Student: The target is a DUF2255 family protein from Micrococcales: MIAWTPDELRQLKRAGEVRVAGRRADGTSRTPVIVWHVVVDGNLYLRSVKGPEGQWYKGVARYFEGFLAWGDQTRPVTYTLDPTHDAAIDAAYAAKYGTGSATRAITNAVSKQTTLRVDPREVNGPPLDRLGNSRASTTDNAGHG

The starting minibinder is: MSKGMNIYEKYLMEEMKRAVKEEDREAAYEIMKYVKKNSSPEVTKQFKDLLFELNPNMFLYVMSKVE

Backbone model:
Amino acid sequence: MIAWTPDELRQLKRAGEVRVAGRRADGTSRTPVIVWHVVVDGNLYLRSVKGPEGQWYKGVARYFEGFLAWGDQTRPVTYTLDPTHDAAIDAAYAAKYGTGSATRAITNAVSKQTTLRVDPREVNGPPLDRLGNSRASTTDNAGHG
Amino acid sequence: MSKGMNIYEKYLMEEMKRAVKEEDREAAYEIMKYVKKNSSPEVTKQFKDLLFELNPNMFLYVMSKVE
Repeated sequence: MIAWTPDELRQLKRAGEVRVAGRRADGTSRTPVIVWHVVVDGNLYLRSVKGPEGQWYKGVARYFEGFLAWGDQTRPVTYTLDPTHDAAIDAAYAAKYGTGSATRAITNAVSKQTTLRVDPREVNGPPLDRLGNSRASTTDNAGHG
Repeated sequence: MSKGMNIYEKYLMEEMKRAVKEEDREAAYEIMKYVKKNSSPEVTKQFKDLLFELNPNMFLYVMSKVE
């Protein structure tokens, strides 16, 4: 797994929001959605405020890969369900949003079903498979992966 | 559907639905700010519930700013 660089972490800490997308079977990005994020101990975390029923989360959960954007930067990422730091993540949301309805909504049991750690992924030069050779769209007939 | 949205609040509810449909989070913020200040807690909850159901990410944006 690749870590966020110190510069990226500083930018992500300053950003009020990020844009989040899962990928499609062919490797292209789904429609990005503005999502609130927190950085805890050098790691980037997201939650769906609707939990598993959130539309952007469903898109992410198809492959747990996608794209994260902040400012004018876009980076390919992986998403990992990581429920092991929820108390620290709750505190980070409270520090960012205060103690009102948004914090209550993103720190409840439903939201915690979707705690995702976001990590950068390398996409080495233009490999043949990056530009639409998502083998899932052609070679995964009948829904097998 | 509790009793008690007045005519202006019903108008604002339709404006909120439009703001959500059009992805106009600043309009949604202004409506929520007005309602939180001027309407009952019960009416305010109806607006919050609508926003959460129709556009949860907009709900986060709006509520973090009005609260």

Tutor: All structures and binding effects here are model predictions, so experiments might show something different.

Student: What does the first trial, F52Q in the binder's third helix, do?

Tutor: It is predicted to destabilize the complex. An aromatic ring gives way to a polar amide, but neither version has a reliable placement on the target, so contacts cannot explain the result.

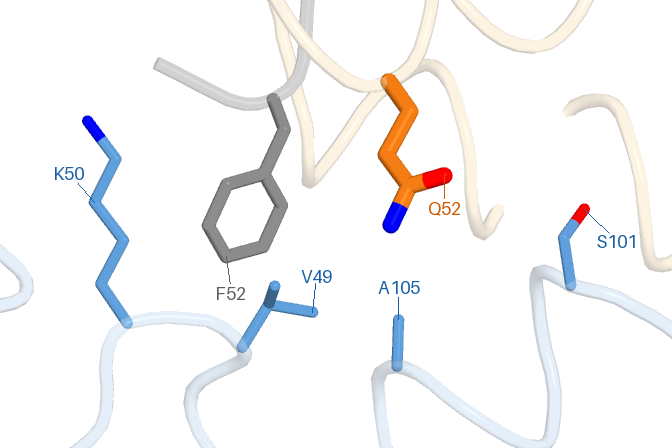
F52Q, with the old side chain in gray, the new one in orange and target residues V49, K50, S101 and A105 in blue. Throughout, dashed lines are the polar contacts of just the one model drawn; a bond that most other predictions lack is treated as absent in the text.

Student: What about F52D with S64M?

Tutor: This pair is also predicted to destabilize the complex. It puts a charge in helix 3 and a flexible hydrophobic side chain in helix 4, and the binder's position remains uncertain.

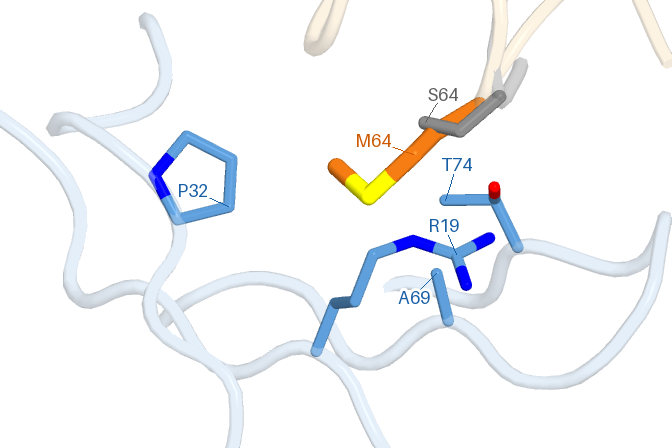
S64M near target R19, P32, A69 and T74, with the old binder laid onto the new pose.

Student: And E53Y with P56F?

Tutor: The prediction is a less stable complex. New aromatic rings in helices 3 and 4 produce no clear docking arrangement.

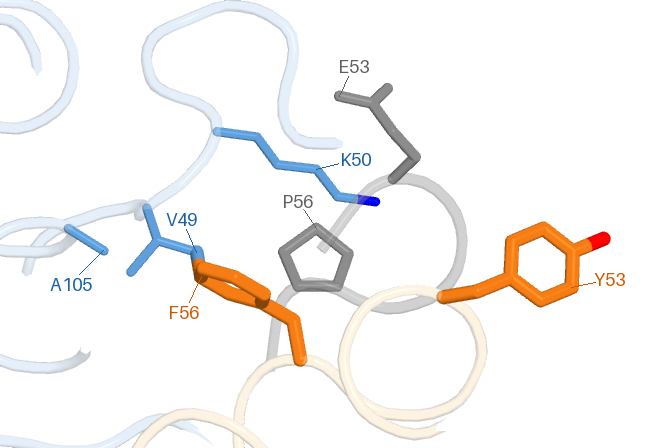
E53Y and P56F with target V49, K50 and A105.

Student: How do L60W and E67F fare?

Tutor: They are predicted to destabilize the complex. Both add bulk, in helix 4 and at the binder's tail, without settling where it sits.

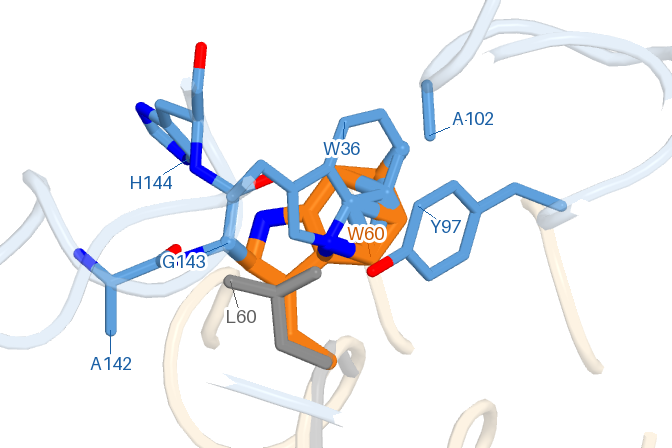
L60W near target W36, Y97 and A102, with the old binder superimposed on the new pose.

Student: What if those positions take L60Q and E67K?

Tutor: Destabilization is predicted here too. Helix 4 loses a hydrophobic side chain and the last side chain reverses its charge, but there are no dependable contacts to interpret.

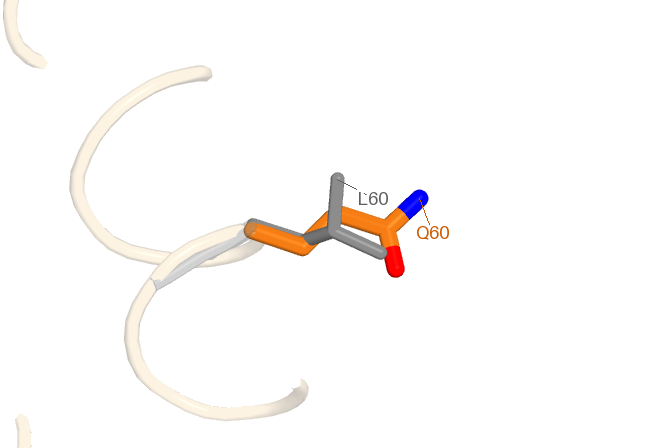
L60Q, with the old binder laid onto the new pose and no target residue close enough to draw.

Student: What does F52E do?

Tutor: It is predicted to destabilize the complex, with the placement still unresolved. Glutamine, aspartate and glutamate at 52 have all appeared in poorer designs, which may mean the ring is useful.

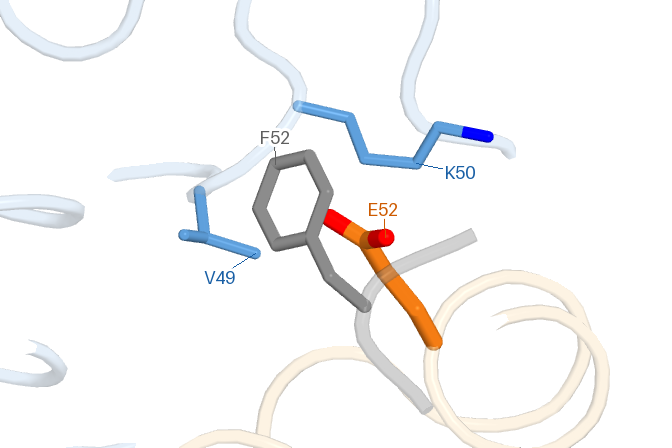
F52E beside target V49 and K50.

Student: And R25Y with N57M?

Tutor: Together they are expected to destabilize the complex. Polar side chains in helices 2 and 4 become more hydrophobic, and no convincing binding mode emerges. The starting design remains the parent.

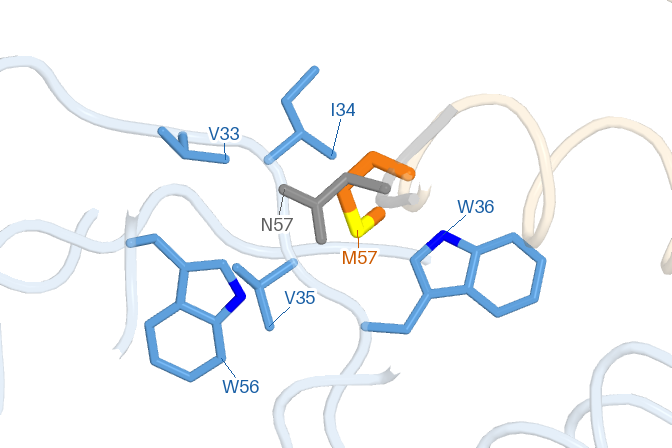
N57M with target V33, I34, V35, W36 and W56.

Student: What happens with F52Y and S64W?

Tutor: They are predicted to stabilize the complex, and this design becomes the parent. The binder now has a defined position: its Y52 rests against target V49 and K50, and its W64 against target W36 and Y97. Tyrosine keeps the ring while adding a hydroxyl, and tryptophan offers the target's aromatics a broad face that serine lacks. Either mutation, or both, could be responsible.

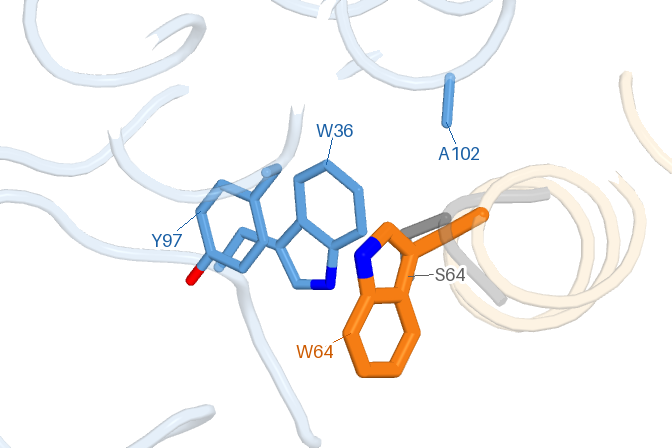
S64W with target W36, Y97 and A102.

Student: How about E30L with N57P?

Tutor: The pair is predicted to stabilize the complex, and both carry forward. Binder N57 donated or accepted a hydrogen bond at the backbone of target I34, whereas P57 lies against target V33. Position 30, in helix 2, has no lasting target contact before or after.

Elsewhere, binder Y52 and W64 gain hydrogen bonds to the backbones of target V49 and Y97, respectively. Binder L60 reaches target I106, while binder P56 leaves target V49. Proline near the start of helix 4 may seat that helix better, though its effect cannot be separated from that of E30L.

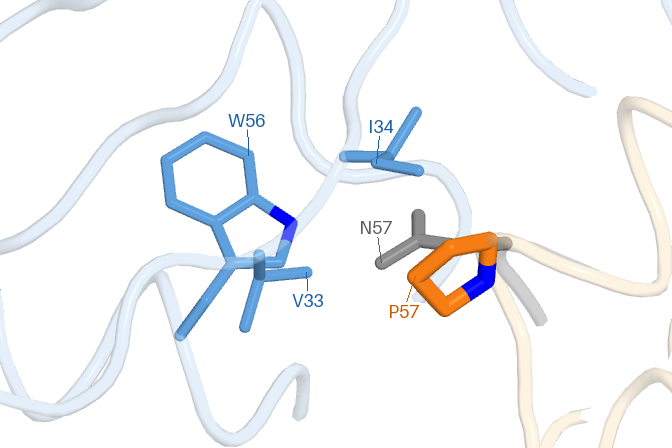
N57P with target V33, I34 and W56.

Student: What does E53D do to this parent?

Tutor: Predicted stability is about the same, so the parent stays. Binder E53 forms a salt bridge with target K50, and the shorter aspartate makes a backbone hydrogen bond with it instead. That salt bridge seems dispensable.

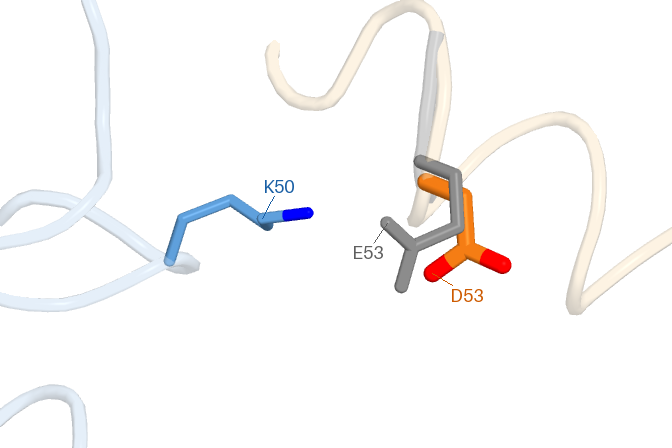
E53D beside target K50.

Student: And Y52F with W64Y?

Tutor: They are predicted to destabilize the complex greatly and are dropped. Binder F52 still meets target V49 and K50, and binder Y64 still meets target W36 and Y97, but both hydrogen bonds to the target backbone disappear. Phenylalanine lacks the hydroxyl, and tyrosine cannot place a donor where tryptophan holds its ring NH. Aromatic contact alone appears insufficient, although each mutation's share of the loss is unknown.

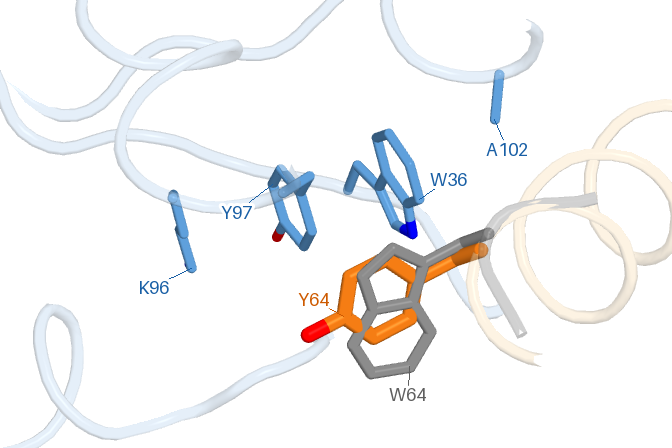
W64Y with target W36, K96, Y97 and A102.

Student: What comes of P57M with L60Y?

Tutor: A large destabilization is predicted, so the parent is kept. There, binder P57 touches target V33, and binder L60 nestles among target W36, V49, A102 and I106. With both mutated, the binder no longer docks reliably. Tyrosine may be too large for that hydrophobic pocket, methionine may lack proline's useful rigidity, or both.

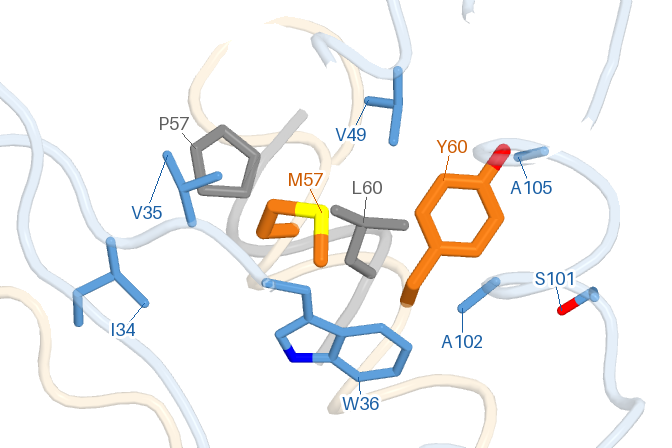
P57M and L60Y with target residues including I34, W36, V49 and A102.

Student: What about P56G?

Tutor: It is predicted to stabilize the complex greatly, giving a new parent. Binder P56, at the start of helix 4, pressed against target K50, while glycine only grazes V49 and K50. Binder P57 now reaches target W56, and binder E53 trades its salt bridge with target K50 for a backbone hydrogen bond. This mutation stands alone, so the gain belongs to it. Plausibly, a tiny, flexible residue lets its neighbors fit more closely.

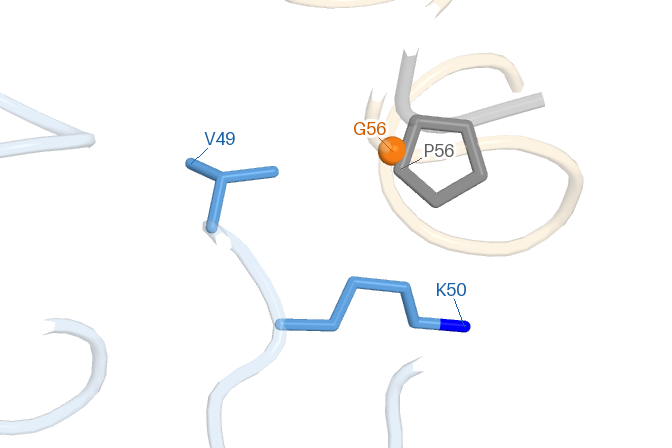
P56G beside target V49 and K50.

Student: How does Y61N fare?

Tutor: It is predicted to destabilize the complex, so Y61 stays. Both side chains only brush target E17, so the contacts do not explain the loss. Asparagine generally suits helices poorly and might weaken helix 4.

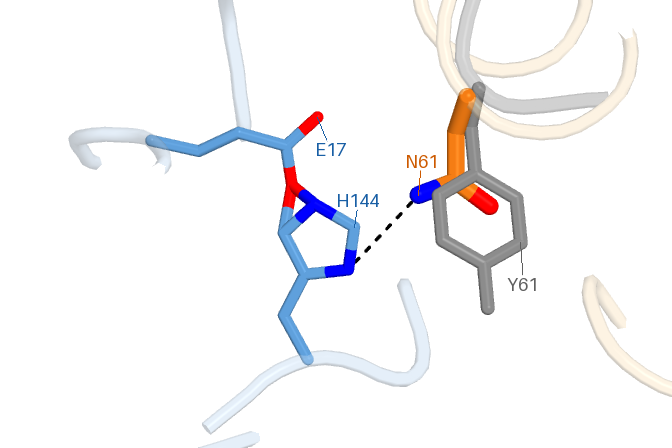
Y61N with target E17 and H144.

Student: And E23Y with R25K?

Tutor: The modelled complex is destabilized, and neither mutation is kept. In a binder loop, E23 hardly reaches target N141, while Y23 leans on target H144. In helix 2, lysine preserves arginine's salt bridge to target E17. The contacts show no obvious cause, and added packing evidently does not guarantee a gain.

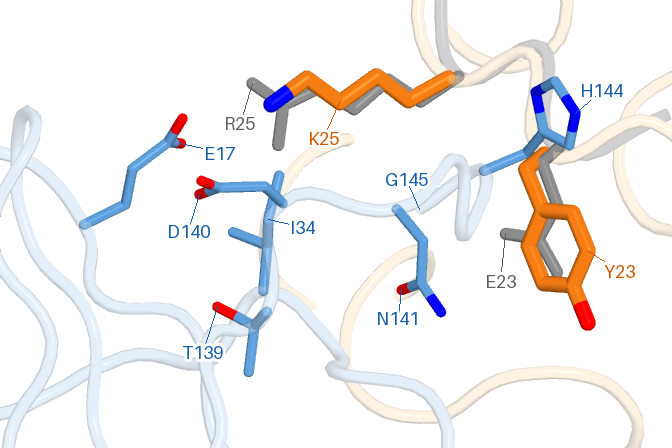
E23Y and R25K with target residues including E17, N141 and H144.

Student: What does E53D do now that G56 is present?

Tutor: It again leaves predicted stability essentially unchanged, and the parent keeps E53. Either residue makes a backbone hydrogen bond with target K50, suggesting that side-chain length matters little between these two acids.

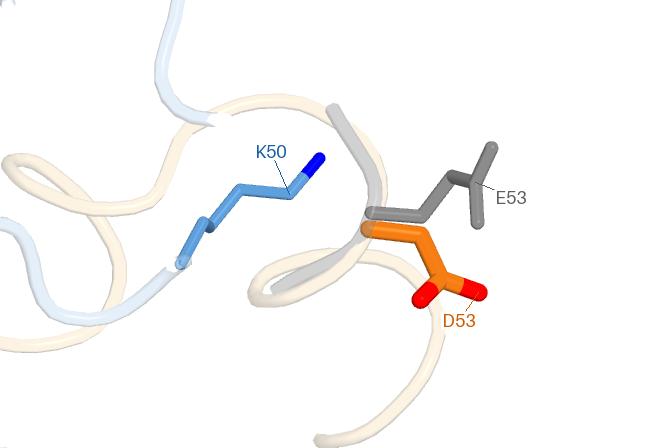
E53D with target K50.

Student: Which design is best overall?

Tutor: The one carrying E30L, F52Y, P56G, N57P and S64W. Its interface is modelled with confidence, and its complex is predicted to be far more stable than that of the starting design.

Its sequence is: MSKGMNIYEKYLMEEMKRAVKEEDREAAYLIMKYVKKNSSPEVTKQFKDLLYELNGPMFLYVMWKVE

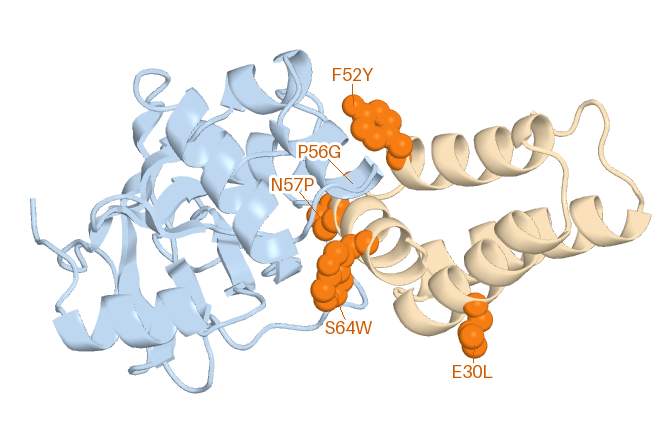
The whole final complex, with the target in pale blue, the binder in pale orange and side chains that differ from the start as orange spheres.

Student: So what does this target want from a binder?

Tutor: The predictions favor a hydrophobic face anchored by aromatics that also hydrogen-bond to the target's backbone: binder Y52 at target V49, and binder W64 at target Y97, beside W36. Between them, binder L60 fits among target W36, V49, A102 and I106, and binder F59 covers target V49 and A105. Helix 4 does best beginning with a small G56, followed by P57 against target V33 and W56.

Polar contacts complete the interface. Binder R25 pairs with target E17, binder E67 hydrogen-bonds to target S101, and binder position 53 accepts either acid beside target K50.

The predictions disfavor replacing the ring at 52 with an amide or acid, and putting asparagine at 61. On the evidence of paired mutations, they also argue against removing the two anchors' hydrogen bonds or swapping L60 for a bulkier or more polar residue.